Mutating a nanobody against a PepSY domain-containing protein

The target is a PepSY domain-containing protein from Methylocystaceae: MARRADPSGGVDCLNGREARRAIAEKRAVTLAQALRTARDAWPGEVIDYRLCTYDGRVAYELTLLADDGRVGRVRVSASDGALLGVR

The starting nanobody, numbered sequentially along its chain: EVQLVESGGGLVQPGGSLRLSCTTSTSLSNILLMGWYRQAPGKQRELVASILSERLIDYADSMKGRFTISRDNARNTVFLEMNNLTTEDTAVYYCNAEVLDRRGRAGEYWGQGTQVTVSS

The two are predicted to dock like this:
Amino acid sequence: MARRADPSGGVDCLNGREARRAIAEKRAVTLAQALRTARDAWPGEVIDYRLCTYDGRVAYELTLLADDGRVGRVRVSASDGALLGVR
Amino acid sequence: EVQLVESGGGLVQPGGSLRLSCTTSTSLSNILLMGWYRQAPGKQRELVASILSERLIDYADSMKGRFTISRDNARNTVFLEMNNLTTEDTAVYYCNAEVLDRRGRAGEYWGQGTQVTVSS
């Protein structure tokens, strides 16, 4: 599993190619499904997404930009599209 | 409910170029993510390039610098410009769209594919 080059550590994230492959093979819900959940919790325009593994489970990390410039991070389950957190 | 039509494939010599088009049945402003994928015989379908709205573009590592994805909102068309083609680029190329409408309905749509063949 490819890792982010980001020094933040502790989180294994798929690169974009691997993320799209997981979605195409139906191992993850689509970005549209995940974003539907995320926008309900944190309204904004999606500007980045990653699929990352947390304790053996895969989740979306969505980055949303609000109209006023605030940035939100929303975690959504890749298996069923459930909201996992907002930060 | 969204239809995607690919065109622009064909036979080209190594080192050549092609421009693929994907025309959508809806305004591109209604589409969250457009992508190009390819599948060579005996291989799994793989991402070539994707564009999230008009902001974030991803390319597969092997295509960086050779391929460019772009949009023409007026014509409801997404393009893939392919340069310096090699025989390894021979594949059926598919357009993909993910839609999320204002009512929260999500959809994923695929085109029928267009063949690209690179041979001398």
């Amino acid at each position: 599993m490819a890792r982010r080059a980001d020094p933040s550590g502790g989180v294994d994230c798929l690169n974009g190619r691997e993320a799209r492959r997981a979605i195409a093979e139906k191992r993850a819900v689509t970005l549209a499904q995940a974003l539907r959940t995320a926008r309900d919790a944190w309204p904004g325009e999606v500007i980045d997404y990653r699929l990352c593994t947390y304790d053996g489970r895969v989740a979306y990390e969505l980055t949303l930009l609000a109209d006023d410039g605030r940035v939100g991070r929303v975690r959504v389950s890749a298996s069923d599209g459930a909201l996992l957190g907002v930060r | 409910e969204v239809q995607l039509v690919e065109s622009g494939g064909g036979l080209v010599q190594p080192g050549g170029s092609l421009r693929l088009s994907c025309t959508t049945s809806t305004s591109l402003s209604n589409i969250l993510l457009m992508g190009w994928y390819r599948q060579a015989p005996g291989k799994q379908r793989e991402l070539v390039a994707s564009i999230l709205s008009e902001r974030l573009i991803d390319y597969a590592d092997s295509m960086k610098g050779r391929f460019t994805i772009s949009r023409d909102n007026a014509r409801n068309t997404v393009f893939l410009e392919m340069n310096n083609l090699t025989t390894e680029d021979t594949a059926v190329y598919y357009c993909n769209a993910e839609v999320l409408d204002r009512r929260g309905r999500a959809g994923e749509y695929w085109g029928q594919g267009t063949q690209v063949t690179v041979s001398s």

All structures and binding effects here, however plausible, are computed predictions and have not been measured.

Trial 1 is E108R, in the binder's CDR3. In terms of predicted binding, it is a large step backward from the starting design. E108 only grazes target T30, and with arginine the model cannot place the binder reliably. A positive charge may be unwelcome near this arginine-rich surface.

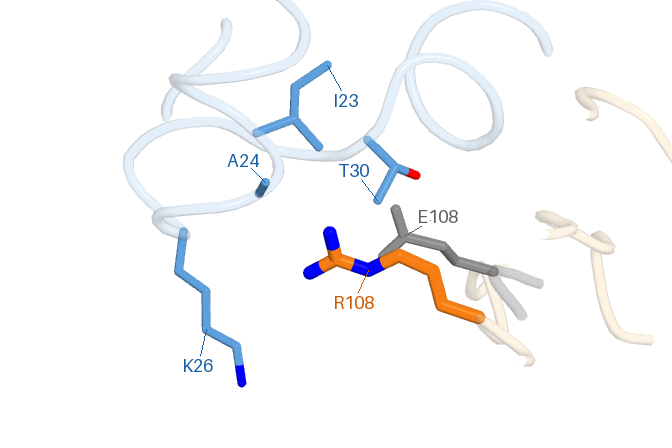
E108R near target I23, A24, K26 and T30, with the old side chain gray, the new one orange and target residues blue. Dashes in these pictures mark polar contacts in a single prediction; the discussion ignores those that don't recur across predictions.

If E98W, also in CDR3, is applied in trial 2, predicted binding goes down sharply. E98 forms a salt bridge with target R20, rests against T30 and L31, and hydrogen-bonds to the backbone of L31 and A32. Bulky, uncharged tryptophan cannot reproduce that polar network, which probably explains why no dependable complex emerges.

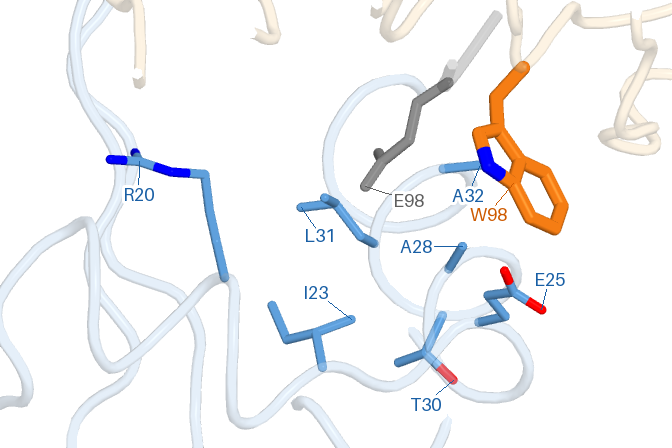
E98W with target R20, T30, L31 and A32.

In trial 3, the variant combining L56K in CDR2 with A106P in CDR3 shows much better predicted binding. L56 simply lies against target D48, whereas lysine forms a salt bridge with it and also reaches Y49. Proline keeps alanine's contacts with target A32 and Q33 and adds R36. Elsewhere, binder L52 picks up target I47, and binder G104 loses its backbone hydrogen bond to R36. Charge pairing and a snugger fit against the helix could both help, but this trial cannot separate them. Both mutations enter the running best.

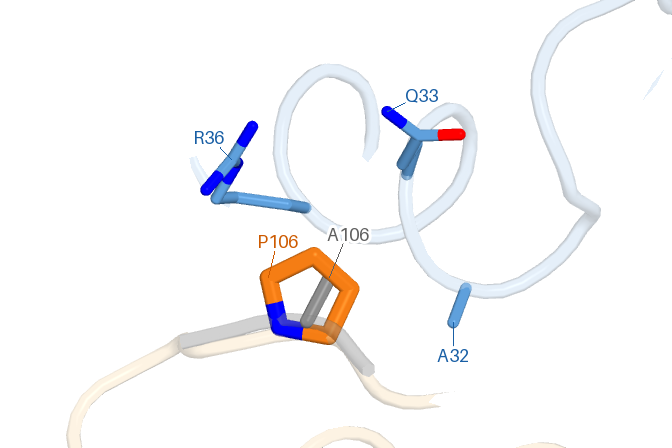
A106P with target A32, Q33 and R36.

Trial 4 pairs L100W with P106L in CDR3, a large predicted step backward from the running best. L100 sits against target L35, R36 and R39, and P106 covers the neighboring stretch of that helix. With both enlarged, the binder has no reliable placement. Crowding is plausible, though either mutation could be responsible.

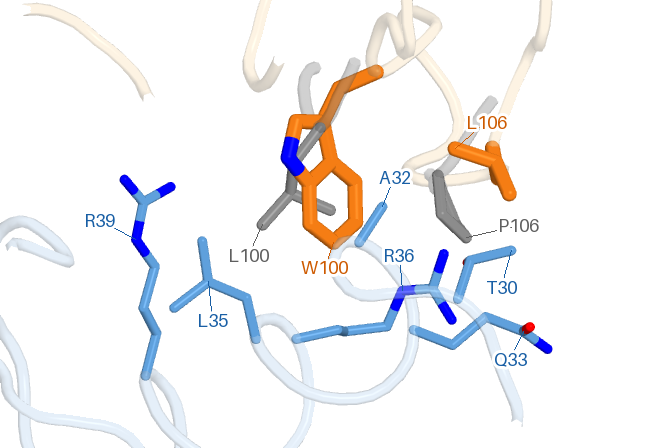
L100W and P106L with target A32, Q33, L35, R36 and R39.

With L52H in CDR2, trial 5, binding is expected to fall steeply. Leucine lies along the target strand at V46, I47 and D48, and the histidine variant yields no trustworthy complex. A polar ring seems a poor substitute on this largely hydrophobic patch.

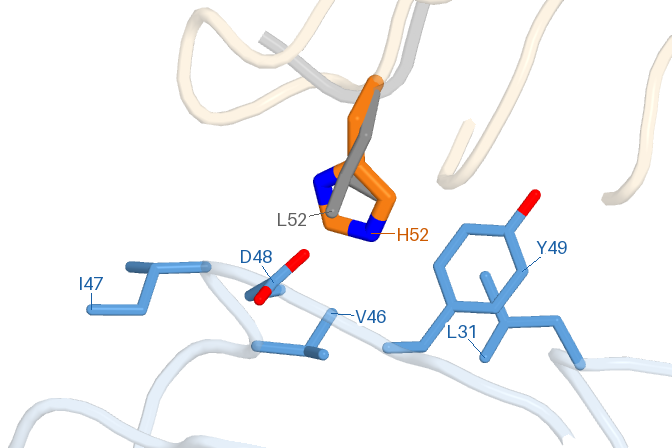
L52H laid onto the earlier design's pose, with target V46, I47, D48 and Y49.

Trial 6, the CDR1 variant L33G, shows far poorer predicted binding. In the running best, L33 touches target L31. Glycine removes the side chain and makes the loop more flexible, and either effect could explain why the model no longer settles on a binding mode.

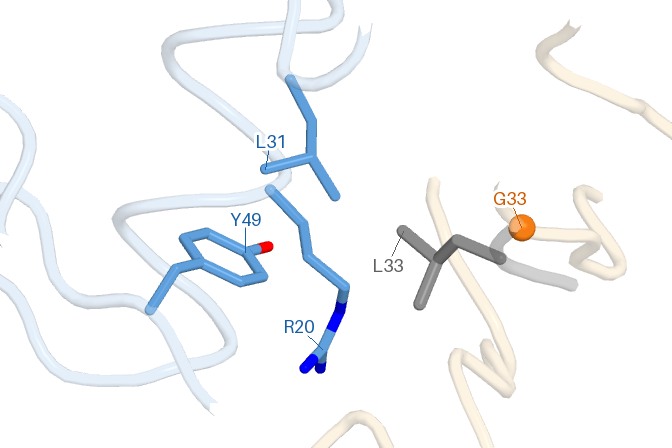
L33G with target R20, L31 and Y49.

Trial 7 combines E98Q and G104R in CDR3, and in terms of predicted binding it is a step backward. Q98 keeps the hydrogen bonds to the backbone of target L31 and A32 and touches T30, but loses the salt bridge with R20. R104, like the glycine it replaces, only skims target R36, while binder K56 gains a hydrogen bond to the backbone of target Y49. The missing charge pair is a likely cost, but G104R may contribute too.

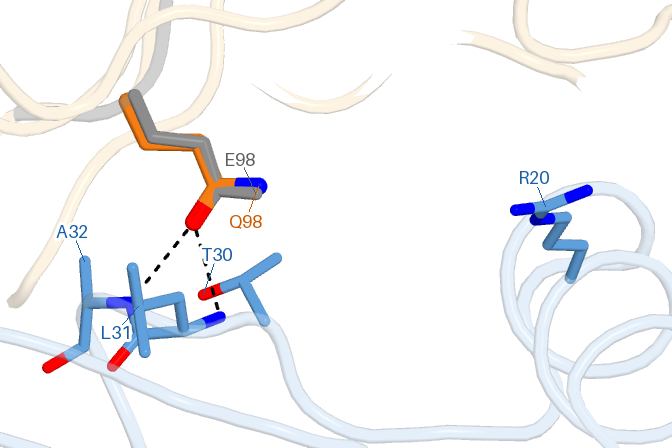
E98Q with target R20, T30, L31 and A32.

Apply L32F to CDR1 in trial 8, and predicted binding goes down. Leucine nestles against target L31, A32 and L35. Phenylalanine keeps L35 and reaches V46 but gives up the other two. Both side chains are hydrophobic, so shape is probably what matters, with the branched one fitting the helix better than a flat ring.

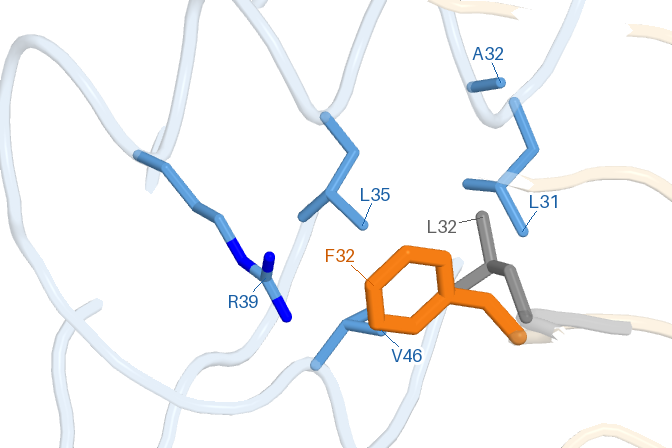
L32F with target L31, A32, L35 and V46.

The G104L variant of trial 9 shows much poorer modelled binding. G104 has little contact with target R36, yet leucine here leaves the binder without a reliable placement. The contacts do not explain this. CDR3 may need a backbone conformation that glycine adopts most easily.

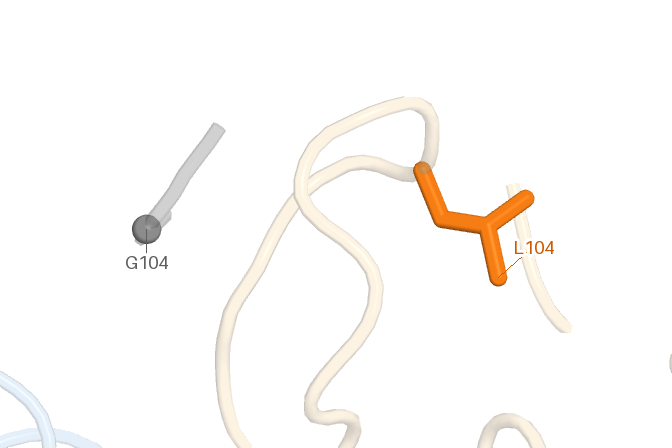
G104L laid onto the earlier design's pose, with no target residue close enough to be drawn.

Trial 10 retests E98W, now alongside K56 and P106, and it is a large predicted step backward from the running best. Glutamate still bridges to target R20 and bonds to the backbone of L31 and A32, while tryptophan again gives no credible complex. The gains elsewhere apparently cannot replace this anchor.

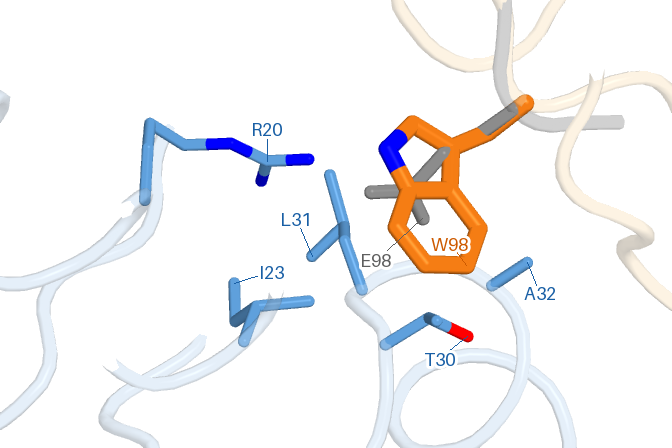
E98W laid onto the earlier design's pose, with target R20, T30, L31 and A32.

If D58V is applied to CDR2 in trial 11, predicted binding drops sharply. Aspartate only brushes target Y49. Valine settles against target G16 instead, and binder L52 loses its contact with V46. These small changes hardly account for so large a loss, although removing a negative charge near target R17 might matter.

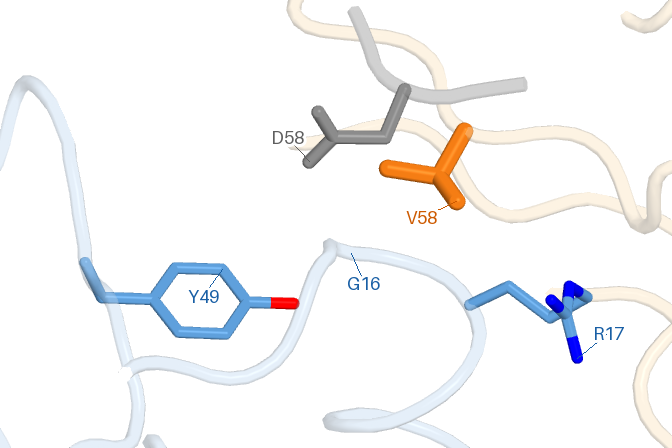
D58V with target G16, R17 and Y49.

Trial 12, the L52K variant, shows far poorer predicted binding. Leucine's contacts with target V46, I47 and D48 give way to an uncertain placement, even though lysine could in principle pair with D48. Together with the histidine result, this suggests that position 52 needs hydrophobic packing.

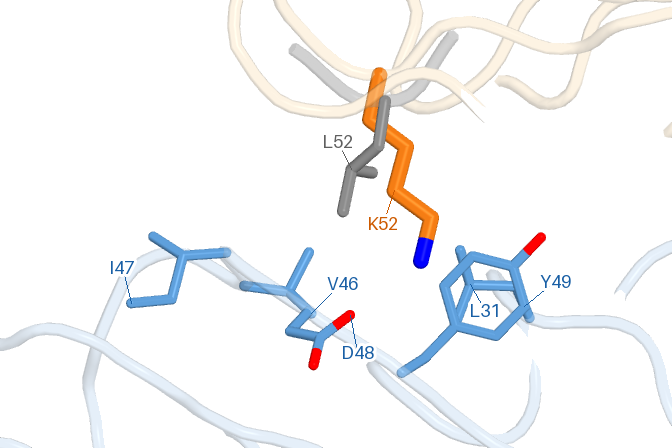
L52K laid onto the earlier design's pose, with target V46, I47, D48 and Y49.

Trial 13 combines L32T with D58G, and for predicted binding it is a major step backward. The model finds no dependable complex. Threonine is shorter and more polar than the leucine that covers target L31, A32 and L35, while glycine removes the aspartate near Y49. Both positions have already proved sensitive, so neither can be singled out.

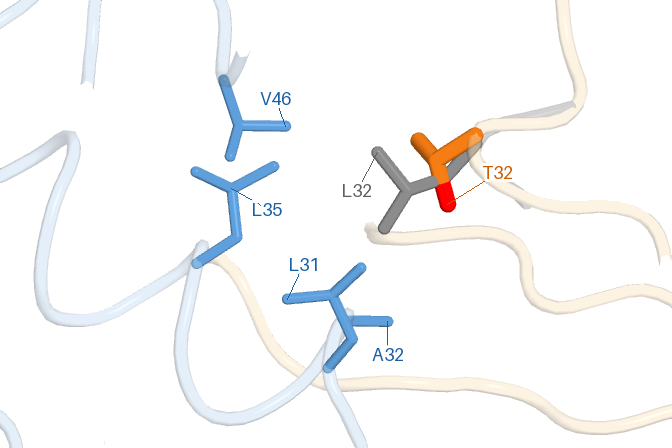
L32T laid onto the earlier design's pose, with target L31, A32, L35 and V46.

With K56L and P106S together in trial 14, binding is predicted to go down steeply. Leucine cannot make lysine's salt bridge with target D48, and serine removes the proline ring that lies against A32, Q33 and R36. With both the strand and helix contacts altered, the binder has no convincing placement.

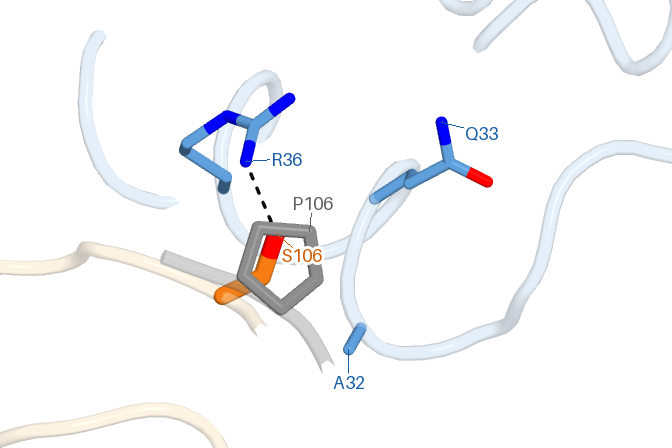
P106S with target A32, Q33 and R36.

In trial 15, P106S alone shows poorer predicted binding. Serine keeps only target A32, losing Q33 and R36, and the return of binder G104's backbone hydrogen bond to R36 does not make up for it. Proline therefore seems useful in itself. The loss is milder than in trial 14, which suggests that K56 contributes as well.

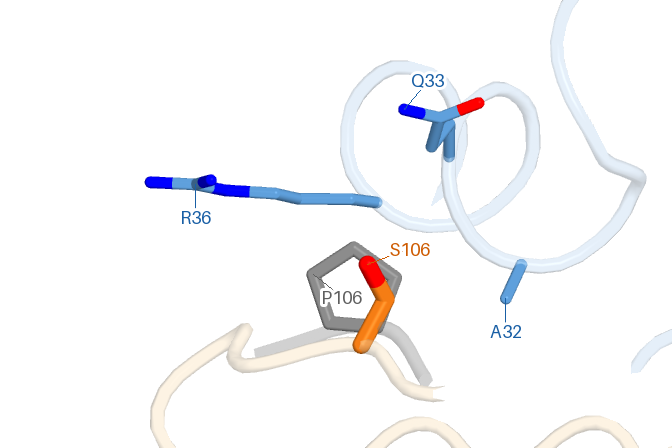
P106S with target A32, Q33 and R36.

In terms of predicted binding, E108Y in trial 16 is an improvement over the running best. Glutamate has no lasting target contact here, whereas tyrosine rests against target I23 and T30. Binder L33 also gains target Y49, while binder L52 loses V46. A neutral aromatic ring plausibly covers this nonpolar patch in a way that neither glutamate nor arginine does. Y108 is carried forward.

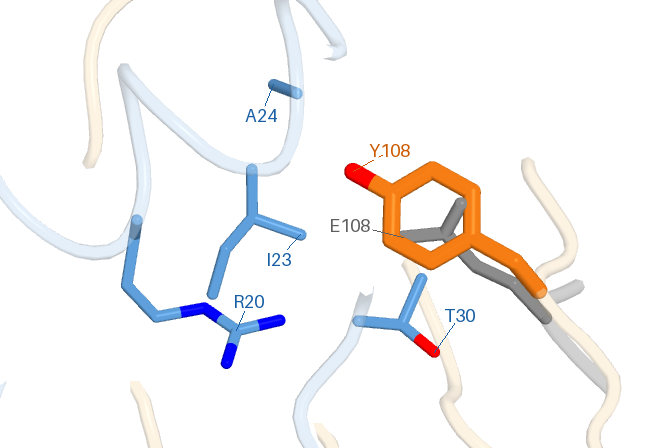
E108Y with target R20, I23, A24 and T30.

If L33W is applied in trial 17, predicted binding goes up. Leucine at this point touches target R20 and Y49, and tryptophan keeps only R20. Binder L52 takes over Y49, and binder S53 gains a hydrogen bond to the backbone of target V46. In the binder's framework, Y37 loses its packing and hydrogen bond with R20, and L47 loses target R17. A broad indole ring suits an arginine neighbor, but the gain could also come from the wider rearrangement. W33 joins the running best.

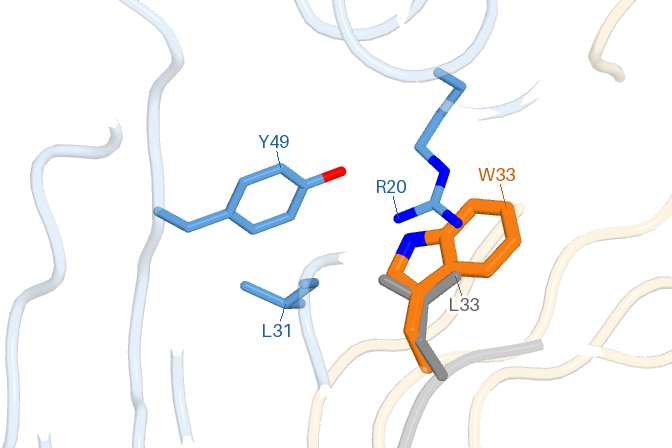
L33W with target R20, L31 and Y49.

Trial 18, G104R on its own, shows poorer predicted binding. Where glycine barely reaches target R36, R104 makes a backbone hydrogen bond to it, and binder K56 gains packing on target D48. However, the bond from binder S53 to target V46 disappears. Since leucine also fares badly here, a preference for glycine's flexibility is a better guess than charge repulsion alone. This also means trial 7's loss cannot be pinned solely on E98Q.

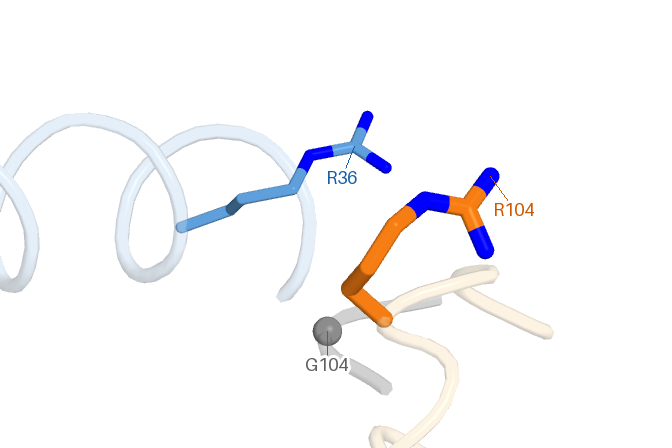
G104R with target R36.

Trial 19 is N96L, at the base of CDR3, a large predicted step backward from the running best. Asparagine makes only glancing contact with target R20, yet the leucine variant cannot be placed with confidence. The contacts leave this unexplained, though N96 may help support the loop.

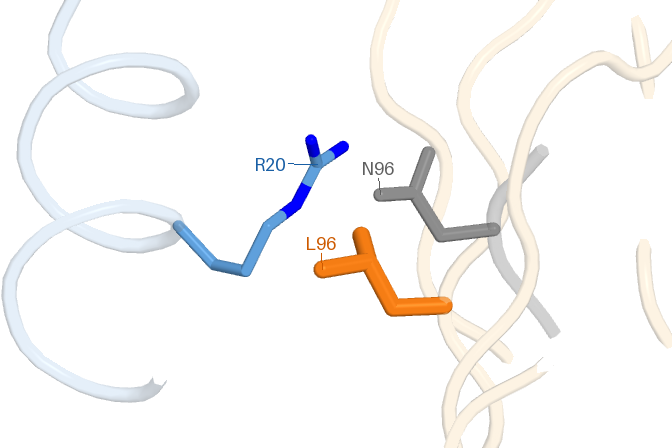
N96L with target R20.

The best design overall comes from trial 17 and carries L33W, L56K, A106P and E108Y. It is predicted to bind far better than the starting nanobody, with a confidently modelled interface.

Its sequence is: EVQLVESGGGLVQPGGSLRLSCTTSTSLSNILWMGWYRQAPGKQRELVASILSERKIDYADSMKGRFTISRDNARNTVFLEMNNLTTEDTAVYYCNAEVLDRRGRPGYYWGQGTQVTVSS

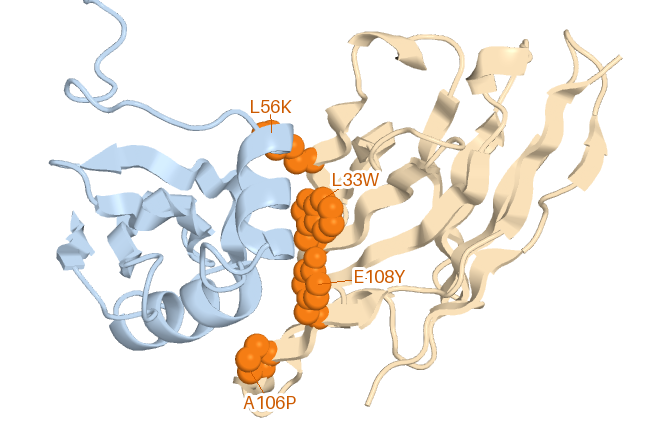
The whole final complex, with the target pale blue, the binder pale orange and the side chains that differ from the start as orange spheres.

The predictions favor a binder that holds the target's helices and strand with two charge pairs surrounded by well-fitted packing. Binder E98 pairs with target R20 and hydrogen-bonds to T30 and the backbone of L31 and A32, while binder K56 pairs with target D48. Along the helix from target L31 to R39, the favored binder residues are leucine at 32 and proline at 106, alongside L100, which was never changed alone. On the strand, binder L52 supplies hydrophobic packing against target I47, D48 and Y49, supported by binder S53 and R55. Aromatic rings are favored at binder position 33, against target R20, and at 108, against target I23 and T30.

The same predictions argue against tryptophan at binder position 98, histidine or lysine at 52, phenylalanine at 32, glycine at 33, serine at 106 and arginine at 108. They also favor leaving binder D58, N96 and G104 alone, since every replacement tried there lowers predicted binding despite how little these residues touch the target.